# Minibinder designs against a DUF551 domain-containing protein

The binder covered a surface made mostly of loops on a DUF551 domain-containing protein from Enterobacterales. This patch of the target was rich in lysine and arginine and also presented a tryptophan. The structures and binding effects described here were all predicted by computation, and none was measured.

Target sequence: MKWIKCSDRMPDINTWVLVAIGGRVVISANYRQWEGAKTEKGRAPRFKDLRGIIRGVTHWMPLPEPPSE

Starting minibinder, 89 residues: GKEKKKLAKEMLEFLVPIYRSDGIPVTGDEVDVSKATRGALHSAVEEAVLAYIPDDALSEKIISVMRENISSGNLDLLRAKALEVLENN

Computed backbone of the complex, before any changes:
């Protein structure tokens, strides 16, 4: 499918997507937000995977459906 | 004081759902760090501190102290270290 620029729109909150970093790296990430955070900085959504916060994301796209078997 | 104790308590309570969402088991004050990457532990601390501490300089100090103690797997230790920074600033 088509890559979406983060400057155009972001994915739905708390959704796993594919992300592109620096135009070369593709990994999966969650667009995580903690709505209960008490500060605006803490409430800002950010991309994260199970190893930590992912910086430098320029594009994203929906994950493909898992294999059906 | 009471306000800083409450702030440290709430901030560390916020860390629990962050750990659990990353698949890191938490029971009482015990964190099973063997189920975590260093990055997951470090980023969770950052998220919890940013959720409660708006000041950039103060949040950086608290994050640093909590990260220095992250491998203990002890939430009460992290709370005490965060409180120490709050009381000295």
């Amino acid at each position: 499918m088509k890559w979406i620029k983060c400057s155009d729109r972001m994915p739905d909150i708390n959704t796993w997507v594919l992300v592109a970093i620096g135009g070369r790296v593709v990994i999966s990430a969650n667009y995580r937000q903690w709505e209960g955070a008490k500060t605006e900085k803490g409430r800002a959504p950010r991309f994260k995977d199970l190893r930590g916060i992912i910086r430098g994301v320029t594009h994203w796209m929906p994950l493909p459906e898992p294999p059906s078997e | 004081g009471k306000e800083k104790k409450k702030l440290a308590k709430e901030m560390l309570e916020f860390l629990v759902p962050i750990y659990r969402s990353d698949g890191i088991p938490v029971t009482g004050d015990e964190v099973d760090v063997s189920k975590a990457t260093r990055g997951a532990l470090h980023s969770a601390v950052e998220e919890a501190v940013l959720a409660y501490i708006p000041d950039d300089a103060l949040s950086e100090k608290i994050i640093s102290v909590m990260r220095e103690n992250i491998s203990s797997g002890n939430l009460d230790l992290l709370r005490a270290k965060a409180l120490e920074v709050l009381e000295n600033n």

Helix 1 of the binder lay against target W34, while helix 2 ran across the target loops spanning G36 to G42 and D49 to R55, passing the strand residues R46 and K48. Each design made one replacement in the parent sequence, meaning the best design up to that point, and was compared with it.

Design 1. L50R, in binder helix 2, was predicted to weaken binding greatly. The leucine had rested against target K41, with its backbone hydrogen-bonded to target T39. With arginine there, the binder could not be placed reliably on the target. A likely cause was repulsion, since the new positive charge would sit beside target K41 and R46.

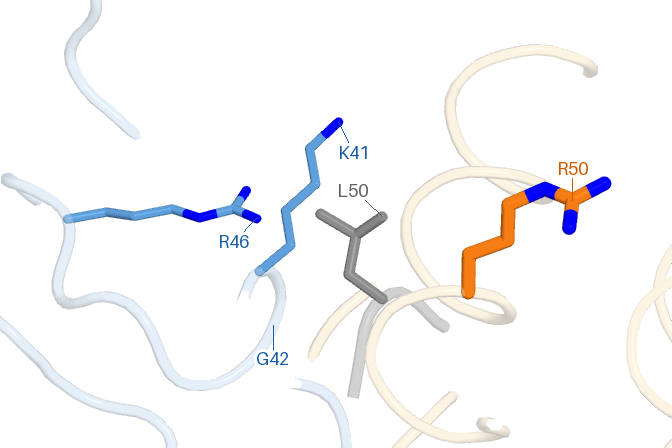
Binder L50R near target K41, G42 and R46, with the old side chain in gray, the new one in orange and target residues in blue. These views use one predicted model apiece and draw its polar contacts as dashes; the description keeps to bonds found in a majority of the models.

Design 2. Against the target, E47N made for a worse predicted binder. This helix 2 glutamate had hydrogen-bonded to target W34 and lain along target K48, forming a salt bridge with it. The shorter, neutral asparagine exchanged these for a hydrogen bond to target R46, apparently a poor substitute. Binder S21 and D22 also lost their polar contacts with target R32, and binder S43 its hydrogen bond to target K48.

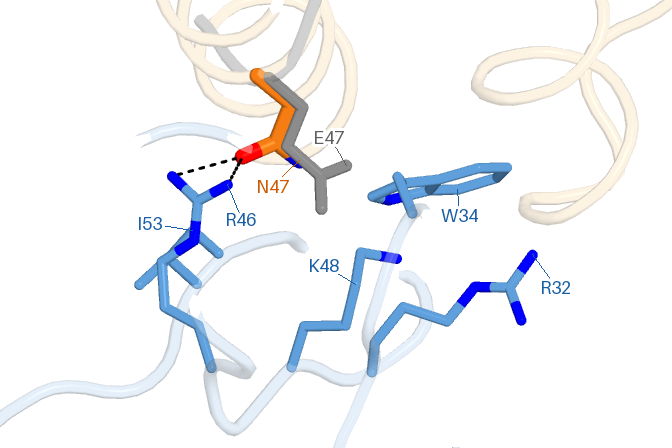
Binder E47N with target R32, W34, R46, K48 and I53.

Design 3. With E46R in place, predicted binding fell. Binder E46, also in helix 2, had formed a salt bridge with target R55, and the replacement left two arginines close together. Turning an attraction into a repulsion probably accounted for the loss, and the parent sequence stayed as it was.

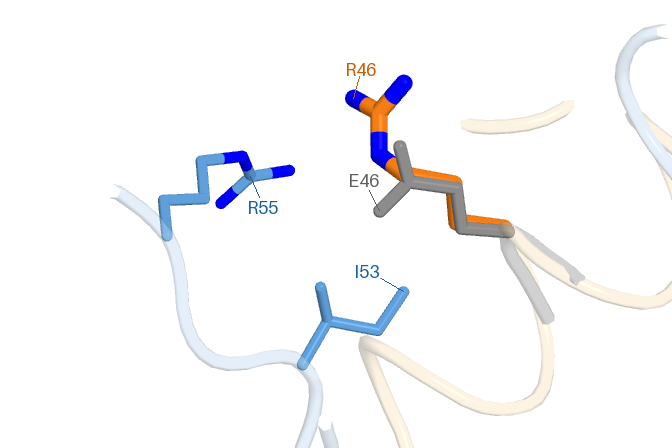
Binder E46R beside target I53 and R55.

Design 4. T37S, in the binder loop before helix 2, improved predicted binding. Threonine had hydrogen-bonded to the backbone of target L50 and leaned on target R51, whereas serine only grazed them. Nearby, binder A40 settled against target R51, and binder S43 moved its hydrogen bond from target K48 to the backbone of target I53. The salt bridge from binder D22 to target R32 was lost. Removing a methyl group may have let helix 2 seat better against the target loop. T37S was carried forward into the parent sequence.

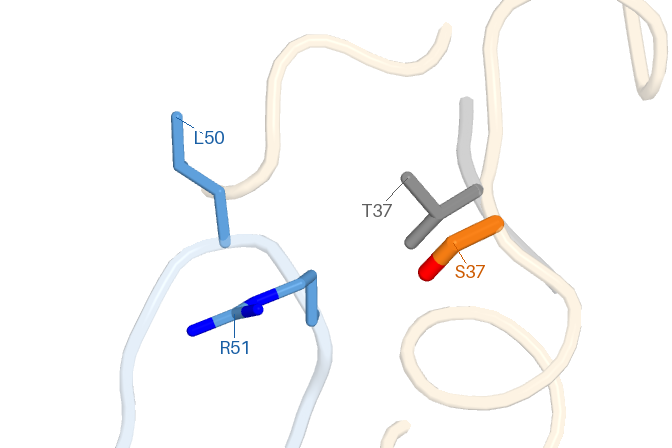
Binder T37S next to target L50 and R51.

Design 5. E46G made for a much worse binder in the prediction. Glycine removed the side chain that had paired with target R55, and no dependable bound arrangement emerged. As with arginine at this position, the negative charge was gone. Glycine also favors helices poorly, so it may have loosened helix 2 as well.

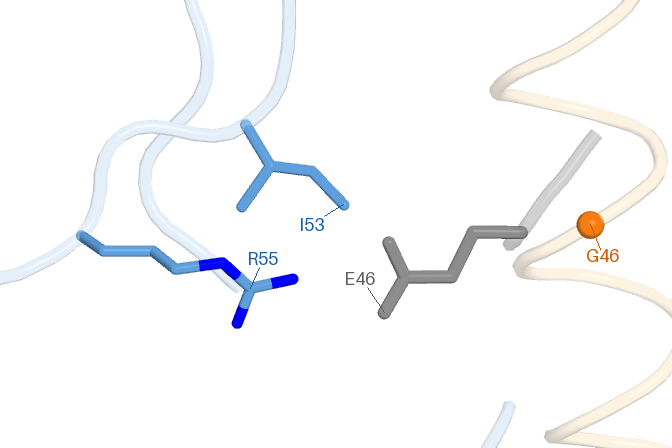
Binder E46G overlaid on the parent's pose, with target I53 and R55.

Design 6. With I53K in place, computed binding fell sharply. Binder I53, in the loop after helix 2, had made only glancing contact with target T39, yet the lysine variant had no well-defined position on the target. So small a contact did not explain the result. A positive charge near target K41, or a disturbance of the binder's own packing, may have been responsible.

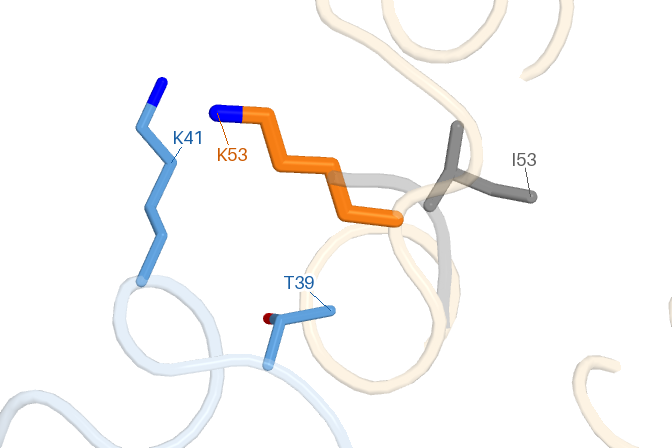
Binder I53K overlaid on the parent's pose, with target T39 and K41.

Design 7. L50D was predicted to improve binding. Aspartate kept the leucine's backbone hydrogen bond to target T39 and its contact with target K41, and added salt bridges to target K41 and R46. Binder E46 also paired with target R46, and the backbones of binder I53 and P54 gained hydrogen bonds to target K41. An acid seemed to suit this basic corner, consistent with the poor result for arginine at the same position. L50D joined T37S in the parent sequence.

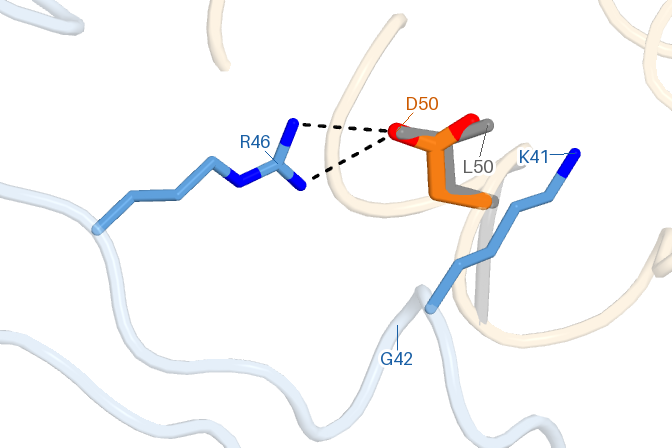
Binder L50D with target K41, G42 and R46.

Design 8. Against the target, D50A made for a worse modelled binder. Alanine preserved the backbone hydrogen bond to target T39 and still touched target K41, but could not form the salt bridges to K41 and R46. Binder E46 also parted from target R46, and binder S43 lost its bond to the backbone of target I53. This supported the idea that the carboxylate had supplied the benefit at position 50, beyond any effect of removing leucine's bulk.

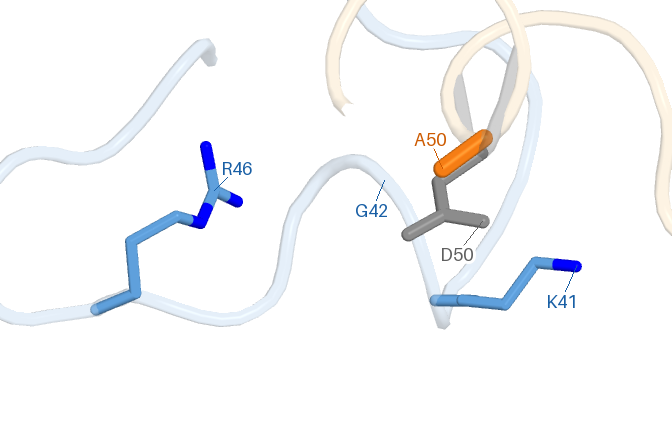
Binder D50A with target K41, G42 and R46.

Design 9. With S43I in place, predicted binding dropped steeply. The helix 2 serine had fitted against target G52 and I53 and hydrogen-bonded to the backbone of the latter. Isoleucine lay against target R51 and G52 and had no hydroxyl to make that bond. Binder A40 lost both its packing and its backbone hydrogen bond with target R51, and binder E46 its salt bridge to target R46. The branched side chain probably wedged the helix away from the loop, and new salt bridges to target R32 did not compensate.

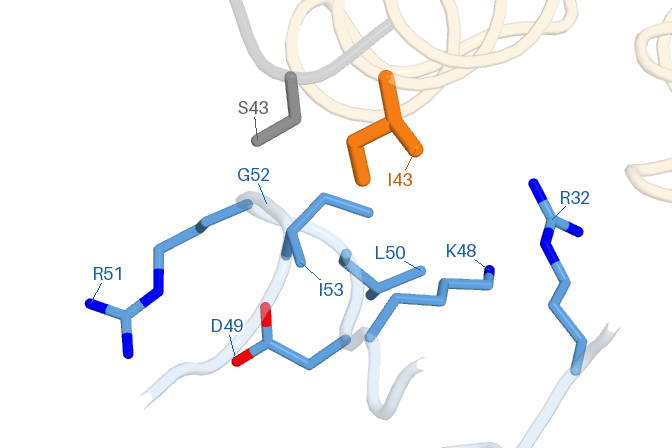
Binder S43I with target R32 and the stretch from K48 to I53.

Design 10. E60D had essentially no effect on predicted binding. Neither glutamate nor aspartate made lasting contact with the target from this position in binder helix 3. Shortening the side chain while keeping its charge presumably mattered little there, and the replacement was not kept.

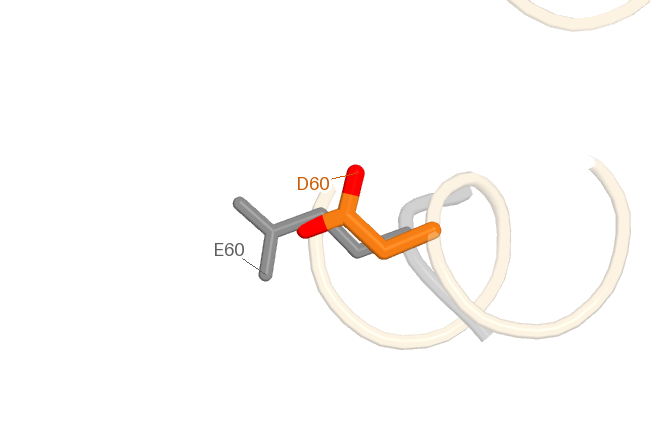
Binder E60D, with no target residue near enough to be drawn.

Design 11. I62L made for a practically unchanged binder in the prediction. It exchanged similar hydrophobic side chains in helix 3, neither of which engaged the target consistently. The salt bridge between binder D50 and target K41 was absent from this model, without evident cost. The parent sequence retained isoleucine.

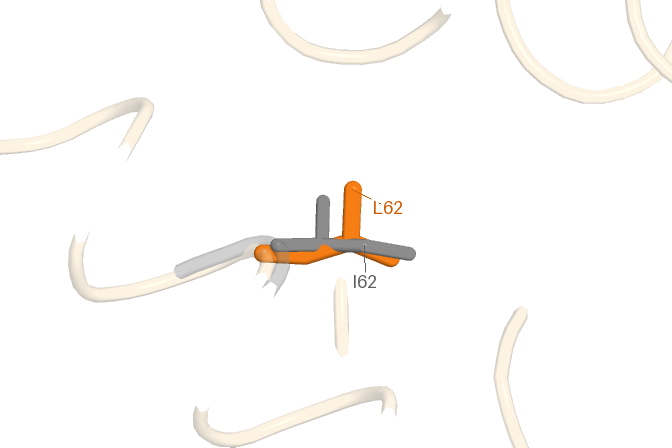
Binder I62L, with no target residue close enough to show.

Design 12. With S21V in place, modelled binding fell. In the parent sequence, this helix 1 serine had only brushed target W34 and L50, whereas valine packed against the tryptophan. However, binder A40 lost its packing on target R51, binder S43 its hydrogen bond to the backbone of target I53, and binder E47 its packing on target K48. New polar contacts formed with target R32 and K48, but the extra bulk on helix 1 seemed to come at the expense of the fit of helix 2.

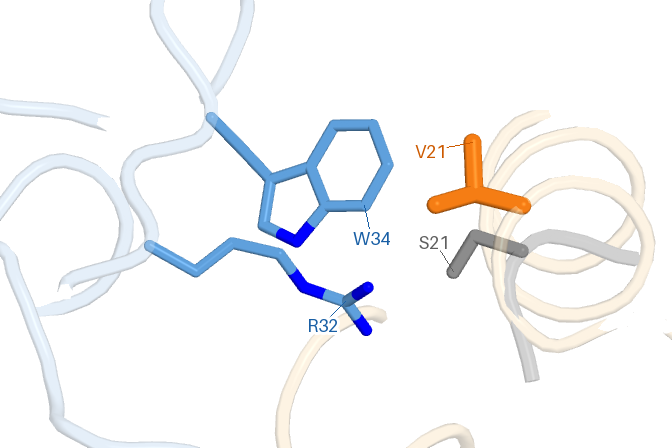
Binder S21V beside target R32 and W34.

Design 13. A51V was predicted to weaken binding severely. Near the end of helix 2, alanine had sat against target A37 while its backbone hydrogen-bonded to the backbone of target K38 and T39. Valine kept all of these, so the local contacts did not explain the size of the loss. Binder F14 did lose contact with target G36 and A37, which suggested that the larger side chain had nudged this closely fitted loop away from helix 1.

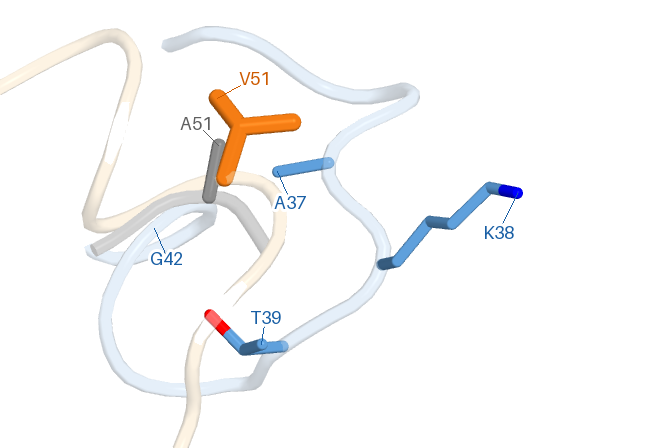
Binder A51V with target A37, K38, T39 and G42.

Design 14. Against the target, E47Y made for a worse computed binder. Tyrosine spread across target W34, R46, K48 and I53, but gave up the glutamate's hydrogen bond to W34 and salt bridge to K48. Taken with E47N, this implied that those polar interactions were worth more than broader packing.

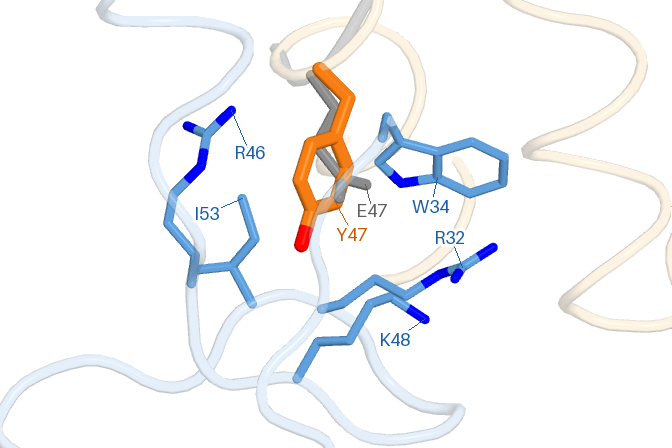
Binder E47Y among target R32, W34, R46, K48 and I53.

Design 15. With A40L in place, predicted binding stayed about level. The backbone hydrogen bond between this helix 2 position and target R51 survived, while side-chain packing shifted from target R51 to target L50. Binder S21 regained contacts with target R32 and W34, and binder S37 bonded to the backbone of target L50, with no clear net benefit. The backbone seemed more important here than side-chain size, and the parent sequence kept alanine.

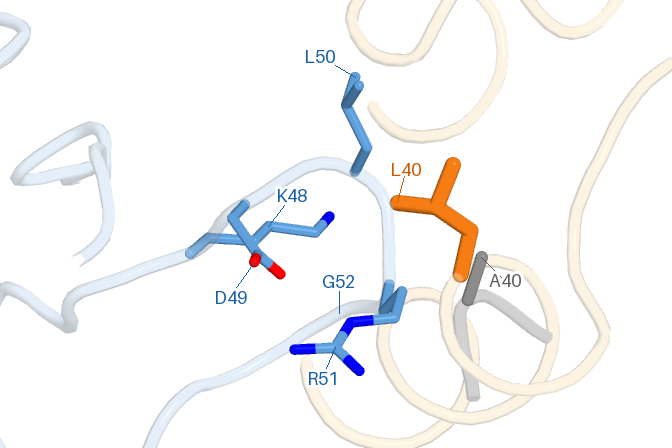
Binder A40L alongside target K48 through G52.

Design 16. A51D greatly weakened predicted binding. Where alanine had nestled against target A37, K38 and T39, aspartate left the binder without a convincing placement. A carboxylate pressed against that backbone would probably shed water without finding a good partner. Since valine had also fared badly, lack of room was the simplest shared explanation.

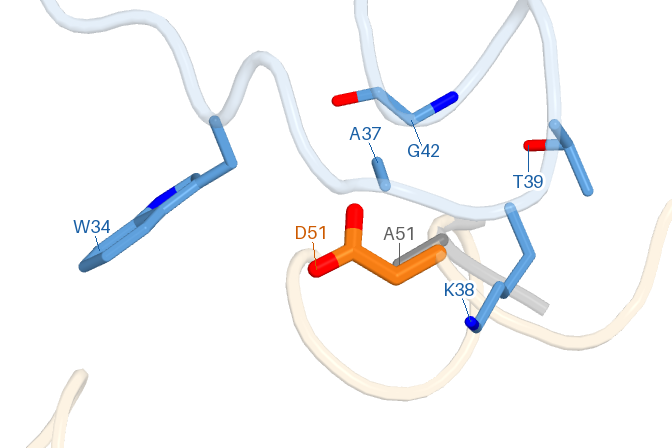
Binder A51D with target W34, A37, K38, T39 and G42.

Design 17. S43D made for a roughly unchanged predicted binder. Like serine, aspartate fitted against target G52 and I53 and hydrogen-bonded to the backbone of the latter, which may be why it was tolerated when isoleucine was not. It added a salt bridge to target R55, perhaps offset by the cost of partly burying a charge. The replacement was not carried forward.

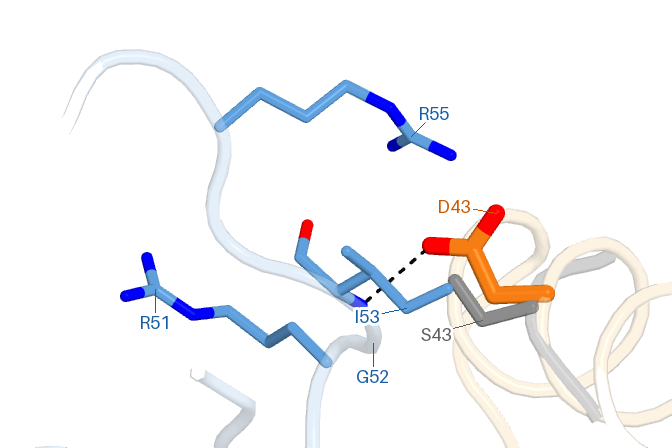
Binder S43D with target R51, G52, I53 and R55.

The best design overall was design 7, which carried T37S and L50D. It was predicted to bind far better than the starting minibinder, and its interface was modelled with confidence.

Final sequence: GKEKKKLAKEMLEFLVPIYRSDGIPVTGDEVDVSKASRGALHSAVEEAVDAYIPDDALSEKIISVMRENISSGNLDLLRAKALEVLENN

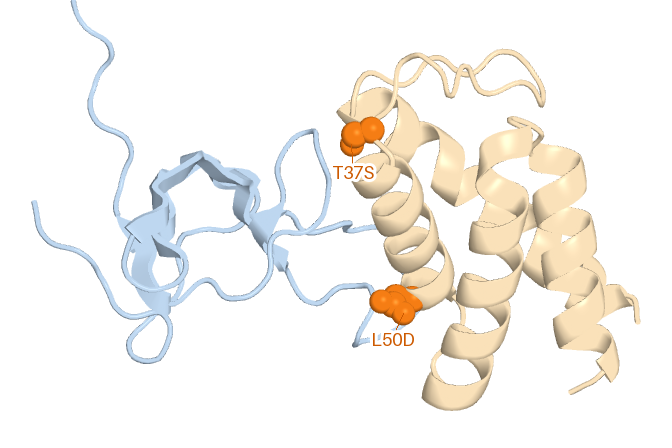
The final complex, with the target in pale blue, the binder in pale orange and the side chains from T37S and L50D as orange spheres.

The predictions favored an acidic face on binder helix 2, matched to the target's basic residues. Binder E46 paired with target R46 and R55, binder E47 with target K48 and W34, and binder D50 with target K41 and R46. Around this core, binder F14 and I18 covered target W34, and binder D22 and D56 formed salt bridges with target K48 and K41 respectively, although these flanking positions were never varied.

Where the binder met the target's loop backbone, the predictions mostly favored small side chains: alanine at binder position 51, serine or aspartate at 43, and serine over threonine at 37. Position 40 accepted alanine or leucine with its backbone hydrogen bond intact, and conservative changes at 60 and 62 made little difference. The predictions argued against positive charge at binder positions 46, 50 and 53, against removing the acids at 46, 47 and 50, against branched hydrophobic residues at 21 and 43, and against enlarging position 51, even with an acid.